Client: The site I care about on pyridoxamine 5'-phosphate oxidase, an enzyme of vitamin B6 metabolism, sets positively charged side chains beside greasy patches and an exposed tyrosine. One small helical protein has to satisfy all of them. These are the chains I'm starting from.
Target: MVVKLPKMKRPEVDKLLRDQFLCRIAFKGAEYPYIAPFQYVYLKERLYFHFTDYGRKMRLLENDNRVCVEIEQFHPDLREYHFVSLRGALTVVEDPQERAAVIRRMAEDGGAKLSPNFLAAHGLKREEGWSSFTPERPFVIVKLEPWEELGIKSP
Starting minibinder: GELKKYTAEDAQKLVRQLRRMLKRAENTGDTEAAAEVKSLLARAEEFARKGREGSDAFDATMSKLVKEKNAIEDEYFSDHREFAAQLNN

Predicted starting complex, target first:
Amino acid sequence: MVVKLPKMKRPEVDKLLRDQFLCRIAFKGAEYPYIAPFQYVYLKERLYFHFTDYGRKMRLLENDNRVCVEIEQFHPDLREYHFVSLRGALTVVEDPQERAAVIRRMAEDGGAKLSPNFLAAHGLKREEGWSSFTPERPFVIVKLEPWEELGIKSP
Amino acid sequence: GELKKYTAEDAQKLVRQLRRMLKRAENTGDTEAAAEVKSLLARAEEFARKGREGSDAFDATMSKLVKEKNAIEDEYFSDHREFAAQLNN
């Protein structure tokens, strides 16, 4: 018997976005679709990312900033799962106050949620912790503009 | 379309990007990537100092330098391999 998966309601999507920290972003590629994994923070109903100012993602965004972001949670045996797709445009955060608030939240989430090994992979020293993740570093802070969403979940 | 036009600001942006890429390669001990970036960076810095925007020659040189940077990014700085790793800036 084939069943349609139930749609997530908005509060369920909001909870998933608050609880997770990893996503995939699909970019419009010149020949093939391009997808890569990214960390995000969820703040004031917006998704934010910290990017280097180099790499293929930056080249693709200069050409077309429309993306699809996928965020998921699931048990390995699929007894429970939630999948969310968000379609919208990525823009650079230019406002210094918004940028600083996002970076503070990234530091808070890193200290509360992430292992010291992931901190080191970000190039931050263990003794410094996430507190050295400050607005003075040359991060490009990017946000997903208001999006079209589809969330589905296990029955 | 027409041939892509570049500005002096574009040349400075390229230099800044290459400097960050070099620092990343050095911090991760990727000597092969560091050598490639260092070579291109020297050429980009000289071009940014001397180049005057508004000519086909300026635009052609910028296009070549940008293509070389893109090739280095694709070979040594893939977004997938950079996911959890960040250079000290």
How does the starting design handle that mixture?

Consultant: It divides the work. On helix 3, binder Glu73 and Asp74 face the target's Arg56 and Arg59, while Asp79, at the start of helix 4, pairs with the target's Lys57. On helix 1, Arg20 pairs with the target's Asp53, and Met21 packs on its Tyr54. Further along helix 4, Phe83 sits against the target's Leu22, Pro37, Phe38 and Phe118. All of this is computed, not measured: structures come from a prediction model, and each swap's effect is inferred from how that model scores the interface. The starting design is our first reference.

Client: The first step combines D74Q, E82I and A85V. It removes an acid on helix 3 and another on helix 4, then enlarges a small helix 4 residue. What binding outcome is expected relative to the reference?

Consultant: Likely far worse than the reference, which stays in place. In the reference, Asp74 forms salt bridges with the target's Arg56 and Arg59, Glu82 hydrogen-bonds to its Tyr54, and Ala85 makes no steady contact. The model can't place the variant reliably, so there are no new contacts to compare. Glutamine has no charge to offer two arginines, which may contribute, but the three swaps can't be separated.

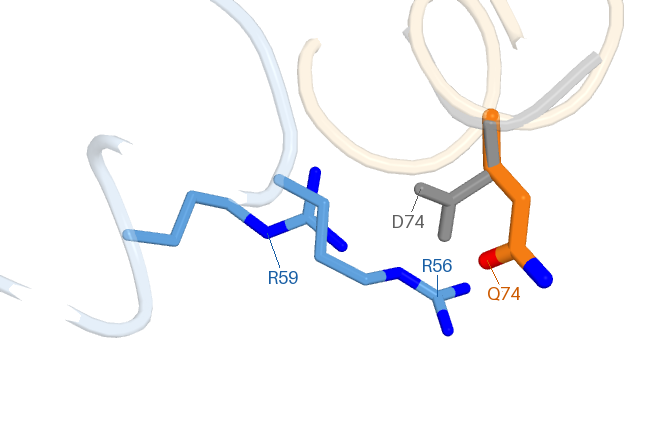
Close-up of D74Q, the variant laid onto the earlier design's pose, with the old side chain in gray, the new one in orange and the target's Arg56 and Arg59 in blue. These views use one predicted model apiece and draw its polar contacts as dashes; the text counts only contacts that most of the models share.

Client: The next step is R24Y on helix 1 with F83G and L87F on helix 4. Hypothetically, would it make this binder better or worse at binding the target?

Consultant: Neither, by prediction, so the reference is unchanged. Arg24 only grazes the target's Tyr54, whereas Tyr24 packs on its Gly123. Phe83 gives up its whole greasy contact set, and Gly83 is left with a backbone-to-backbone hydrogen bond to the target's Ala121. Leu87 had a slight touch on His122, and Phe87 has no steady contact. The new contacts may offset the lost ones, though the model doesn't show which swap matters.

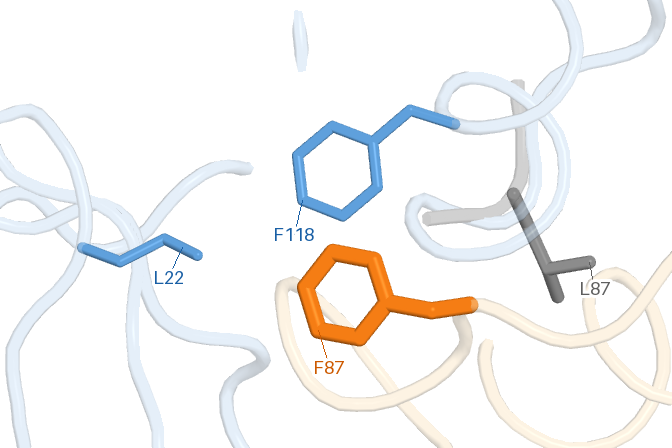
Close-up of L87F, the old binder laid onto the new pose, with the target's Leu22 and Phe118.

Client: Now D74E on helix 3, together with Q86N on helix 4. Does this step reduce the binder's affinity for the target?

Consultant: No, it is predicted to leave affinity about as it is, and the reference stands. Glu74 keeps the salt bridges to the target's Arg56 and Arg59, plausibly because the negative charge is preserved. Gln86 had only faint contact with the target's His50, Thr52 and Phe139, and Asn86 makes no steady contact.

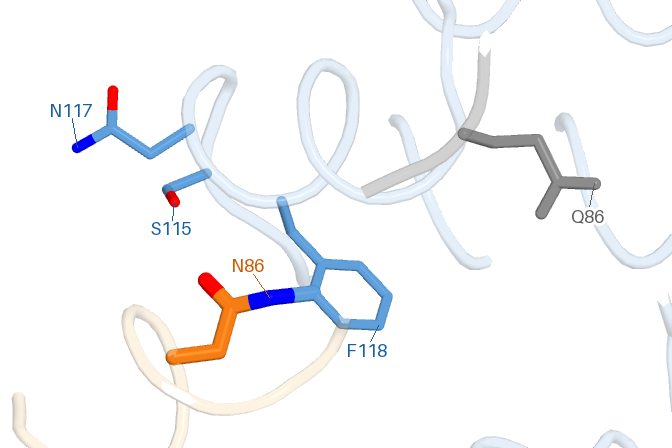
Close-up of Q86N, the old binder laid onto the new pose, with the target's Ser115, Asn117 and Phe118.

Client: Next is a single swap, N89D, at the binder's last residue. What is the expected outcome relative to the reference?

Consultant: Likely comparable, so the swap isn't carried forward. Asn89 packs on the target's Pro138, and Asp89 loses that contact without finding another. One contact at the chain's end probably contributes little.

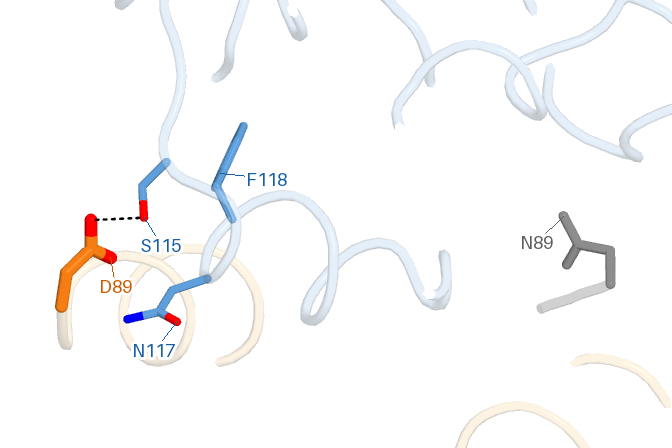
Close-up of N89D, the old binder laid onto the new pose, with the target's Ser115, Asn117 and Phe118.

Client: The following step changes two neighbours on helix 4, A84D and A85L. Hypothetically, better or worse?

Consultant: Neither better nor worse, as modelled, and the reference remains. Ala84 packs on the target's Phe118 and Ala121, while Asp84 has no steady contact, as might be expected of a charged group beside greasy ones. Position 85 has none before or after. The contacts don't explain why losing the alanine's packing costs nothing.

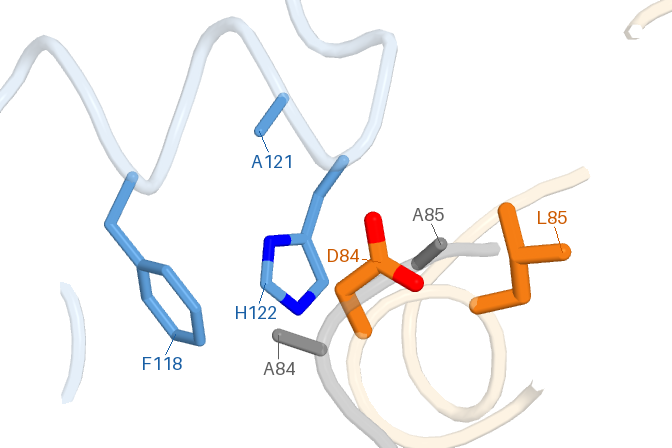
Close-up of A84D and A85L, with the target's Phe118, Ala121 and His122.

Client: Now M21Y on helix 1, E73D on helix 3 and N88D in the closing loop. Does this combination reduce affinity?

Consultant: Yes, the predicted loss is large, and the reference holds. Tyr21 still packs on the target's Tyr54, as Met21 did. Asp73 keeps the salt bridge to the target's Arg59 and both contacts with Gly55, including the hydrogen bond to its backbone, but no longer packs on Tyr54. Position 88 touches the target only lightly either way. Elsewhere, binder Arg20 stops packing on Asp53, and binder Lys69 comes close to Arg59, placing like charges together. The shorter acid at 73 may be part of the problem, but the swaps came together.

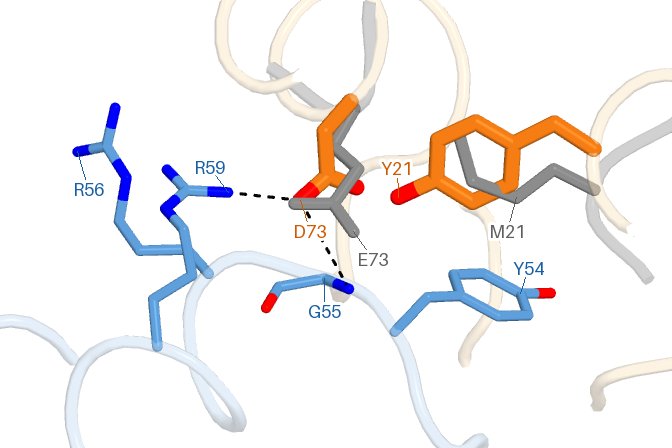
Close-up of E73D and M21Y, with the target's Tyr54, Gly55, Arg56 and Arg59.

Client: The next step has R24M on helix 1, with E73Y and D74E on helix 3. What is expected relative to the reference?

Consultant: Likely far worse, so the reference is kept. Arg24 barely meets the target's Tyr54. Glu73 packs on Tyr54 and Gly55, hydrogen-bonds to the Gly55 backbone and pairs with Arg59, while Asp74 pairs with Arg56 and Arg59. No reliable placement emerges for the variant, so its contacts are unknown. Tyrosine at 73 can't supply the negative charge that Arg59 had, which is a plausible cause but not an isolated one.

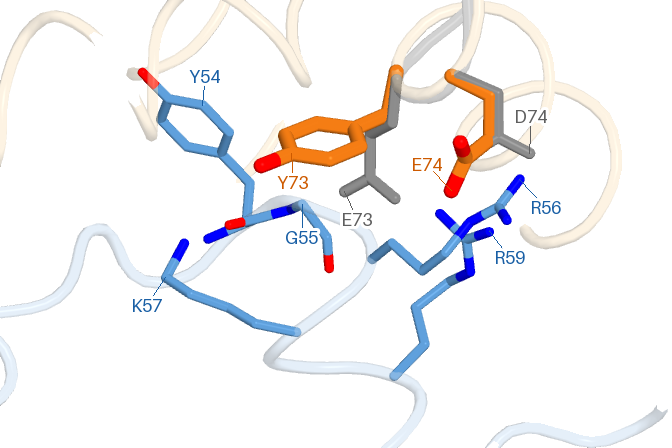
Close-up of E73Y and D74E, the variant laid onto the earlier design's pose, with the target's Tyr54, Gly55, Arg56, Lys57 and Arg59.

Client: Now A84I alone, a larger greasy side chain on helix 4. Hypothetically, does the binder get better or worse at holding the target?

Consultant: Neither, according to the model, and the reference is retained. Ile84 keeps the alanine's packing on the target's Phe118 and Ala121 and adds His122. Binder Asn88 also gains a hydrogen bond to the His122 backbone. Why these additions bring no predicted benefit isn't clear from the contacts.

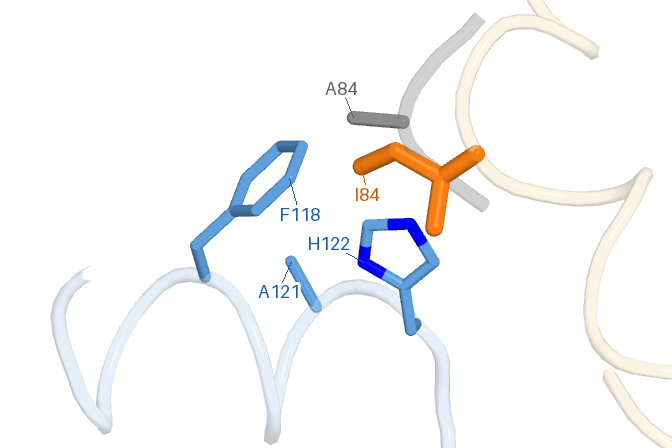
Close-up of A84I, with the target's Phe118, Ala121 and His122.

Client: The next step makes two polar positions greasy, Q17M on helix 1 and K69L on helix 3. Does it reduce affinity?

Consultant: Yes, a plain reduction is predicted, and the reference stays. Gln17 hydrogen-bonds to the backbone of the target's Asp53, whereas Met17 packs on Tyr54 and Arg59. Lys69 barely reaches Arg59, and Leu69 packs on it. Binder Lys13, Arg20 and Arg24 also gain contacts. Against that, Asn70 loses its packing on Arg59, and Glu73 loses both its packing on Tyr54 and its hydrogen bond to the Gly55 backbone. The added greasy contact probably doesn't repay those losses around Glu73.

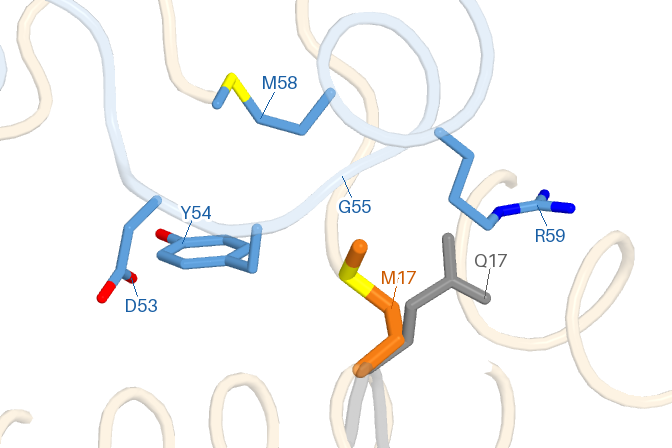
Close-up of Q17M, the old binder laid onto the new pose, with the target's Asp53, Tyr54, Gly55, Met58 and Arg59.

Client: Now R20H on helix 1 and H80R on helix 4. What is expected relative to the reference?

Consultant: Likely comparable, and neither swap is adopted. His20 keeps the packing on the target's Asp53, Tyr54 and Pro138, with a hydrogen bond to Asp53 replacing the salt bridge. His80 packs on Tyr34, Ala36 and Pro37 and hydrogen-bonds to the Ile35 backbone; Arg80 loses all of that. Binder Asp79 also loses its contacts with Lys57, while Gln17 gains packing on Asp53. The contacts don't account for so little predicted change.

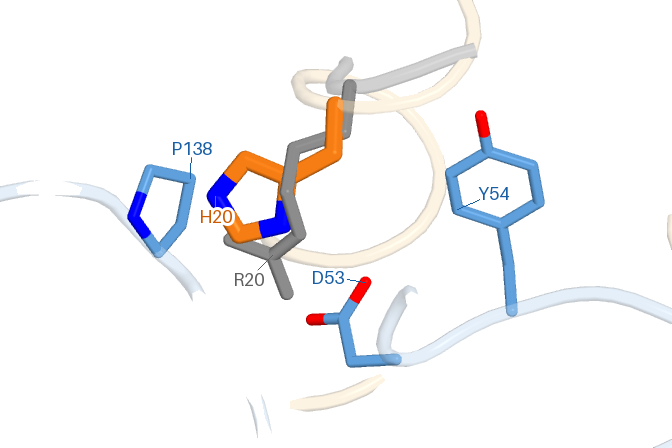
Close-up of R20H, with the target's Asp53, Tyr54 and Pro138.

Client: The next step brings Q17M back, with A84G on helix 4 and N89A at the chain's end. Hypothetically, better or worse?

Consultant: Neither, as predicted, so the reference is still the starting design. Met17 exchanges the hydrogen bond to the Asp53 backbone for packing on the target's Tyr54. Gly84 loses the packing on Phe118 and Ala121, but its backbone hydrogen-bonds to His122. Ala89 keeps only a trace of contact with Pro138. Binder Asp79, Glu82 and Gln86 each gain a contact, which may balance the losses.

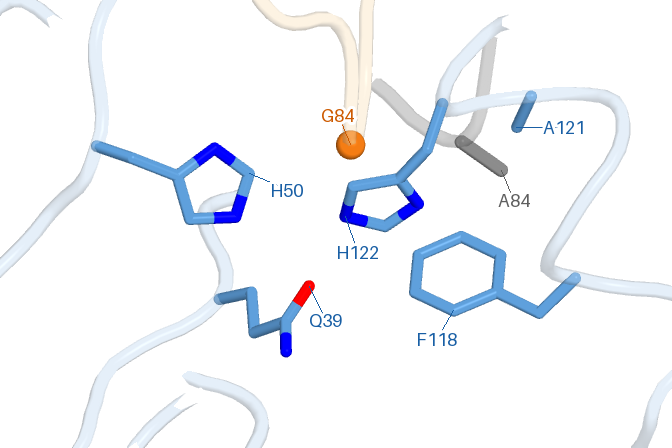
Close-up of A84G, with the target's Gln39, His50, Phe118, Ala121 and His122.

Client: Next, D79W alone, an acid exchanged for a large aromatic at the start of helix 4. Does it reduce affinity?

Consultant: Yes, plainly, by prediction, and the reference is untouched. Asp79 hydrogen-bonds to the target's Tyr34 and to the Lys57 backbone, packs on both residues and forms a salt bridge with Lys57. Trp79 packs on Ala36 and Pro37 instead. The pose shifts, and His80 loses its contacts with Tyr34, Ile35 and Ala36. Tryptophan has no charge to pair with the lysine, a likely part of the cost.

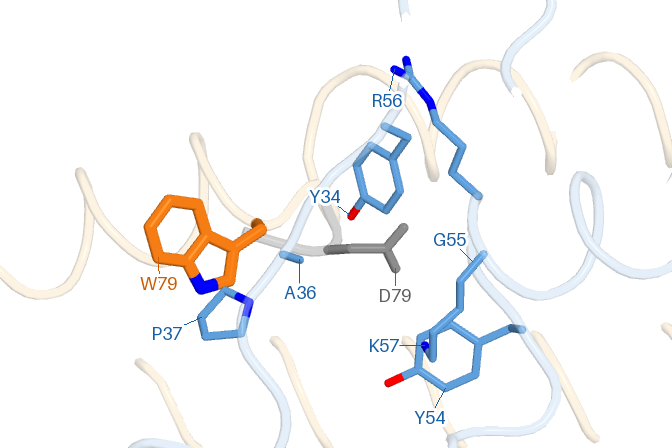
Close-up of D79W, with the target's Tyr34, Ala36, Pro37, Tyr54, Gly55, Arg56 and Lys57.

Client: Now R24F alone, on helix 1. What outcome is expected relative to the reference?

Consultant: Likely improved, so the design with Phe24 becomes the new reference. The direct contact hardly changes: Arg24 and Phe24 both just touch the target's Tyr54. The pose shifts, however, and binder Gln17 and Glu82 now pack on Tyr54, while Phe83 gives up its packing on Phe118. An uncharged aromatic may suit this partly greasy area better than arginine, but the contacts explain the gain only weakly.

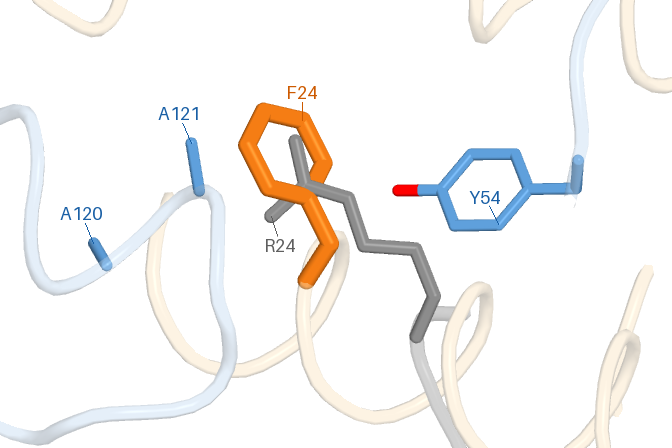
Close-up of R24F, with the target's Tyr54, Ala120 and Ala121.

Client: On that new reference, the step is K23I on helix 1 with D79E on helix 4. Better or worse?

Consultant: Better, the model suggests, and both swaps enter the reference. Lys23 has no steady contact, while Ile23 lightly touches the target's Ala120 and Gly123. Glu79 keeps everything Asp79 had, including the Lys57 salt bridge, and adds a hydrogen bond to the Arg56 backbone. Binder Asn27 starts packing on Ala120, though Gln17 loses Tyr54. Keeping the acid at 79 with a longer side chain may help, but the gain can't be assigned to either swap.

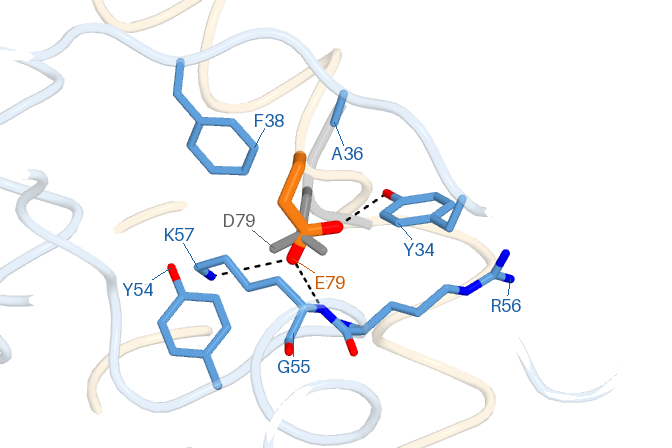
Close-up of D79E, with the target's Tyr34, Ala36, Phe38, Tyr54, Gly55, Arg56 and Lys57.

Client: Now R20M and N27S on helix 1, with E82I on helix 4. Does this step reduce affinity?

Consultant: No, it is predicted to raise it, and all three swaps are carried forward. Arg20 packs on the target's Asp53 and Tyr54 and pairs with Asp53; Met20 gives up the salt bridge, keeps the packing and adds Gly123. Asn27 packs on Ala120, whereas Ser27 hydrogen-bonds to Asn117 and Arg126. Glu82 trades its hydrogen bond to Tyr54 for isoleucine's packing on Tyr54 and Thr52. Greasy side chains probably suit the face of Tyr54, though the three contributions remain mixed.

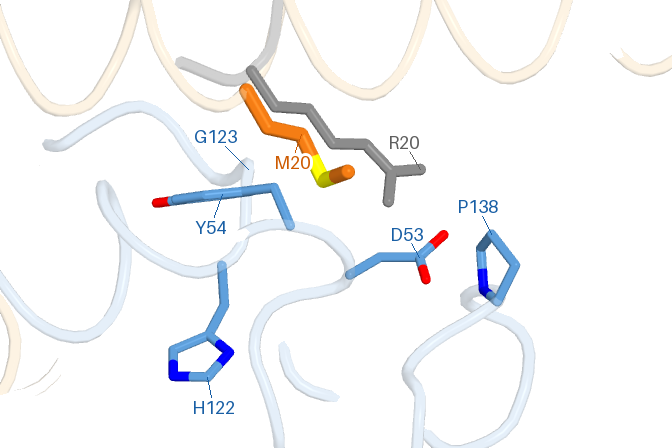
Close-up of R20M, with the target's Asp53, Tyr54, His122, Gly123 and Pro138.

Client: Which design is the overall best, then?

Consultant: This last one, predicted to bind far better than the starting design. It carries K23I, R24F, R20M, N27S, D79E and E82I.
Final design: GELKKYTAEDAQKLVRQLRMMLIFAESTGDTEAAAEVKSLLARAEEFARKGREGSDAFDATMSKLVKEKNAIEDEYFSEHRIFAAQLNN

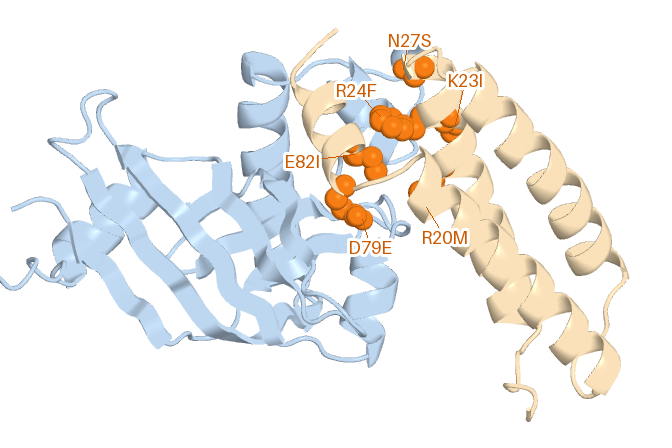
The whole final complex, with the target in pale blue, the binder in pale orange and the side chains that differ from the start as orange spheres.

Client: What does this target want from a binder?

Consultant: The predictions favor acids facing the basic patch. Position 79 is the clearest case: tryptophan alone is worse, while glutamate belongs to an improving pair. At 74, either acid keeps the arginine salt bridges, and glutamine appears only in a much weaker combination. At 73, glutamate is the safest choice, since aspartate and tyrosine both appear in combinations that fall sharply, though neither is tested alone.

Around Tyr54 and the neighbouring loop, the predictions favor greasier side chains on helix 1. Phe24 helps by itself. Ile23 and Met20 arrive in improving combinations, as do Ser27, which offers polar contacts to Asn117 and Arg126, and Ile82 on helix 4. Context matters, because E82I also appears in the failed first combination.

Positions 84 and 89 look tolerant, so they are poor places to seek large gains. What to avoid is giving up the acids that face Arg56, Lys57 and Arg59, or adding greasy contact at the expense of Glu73's. Whether any of these designs really binds is still unknown.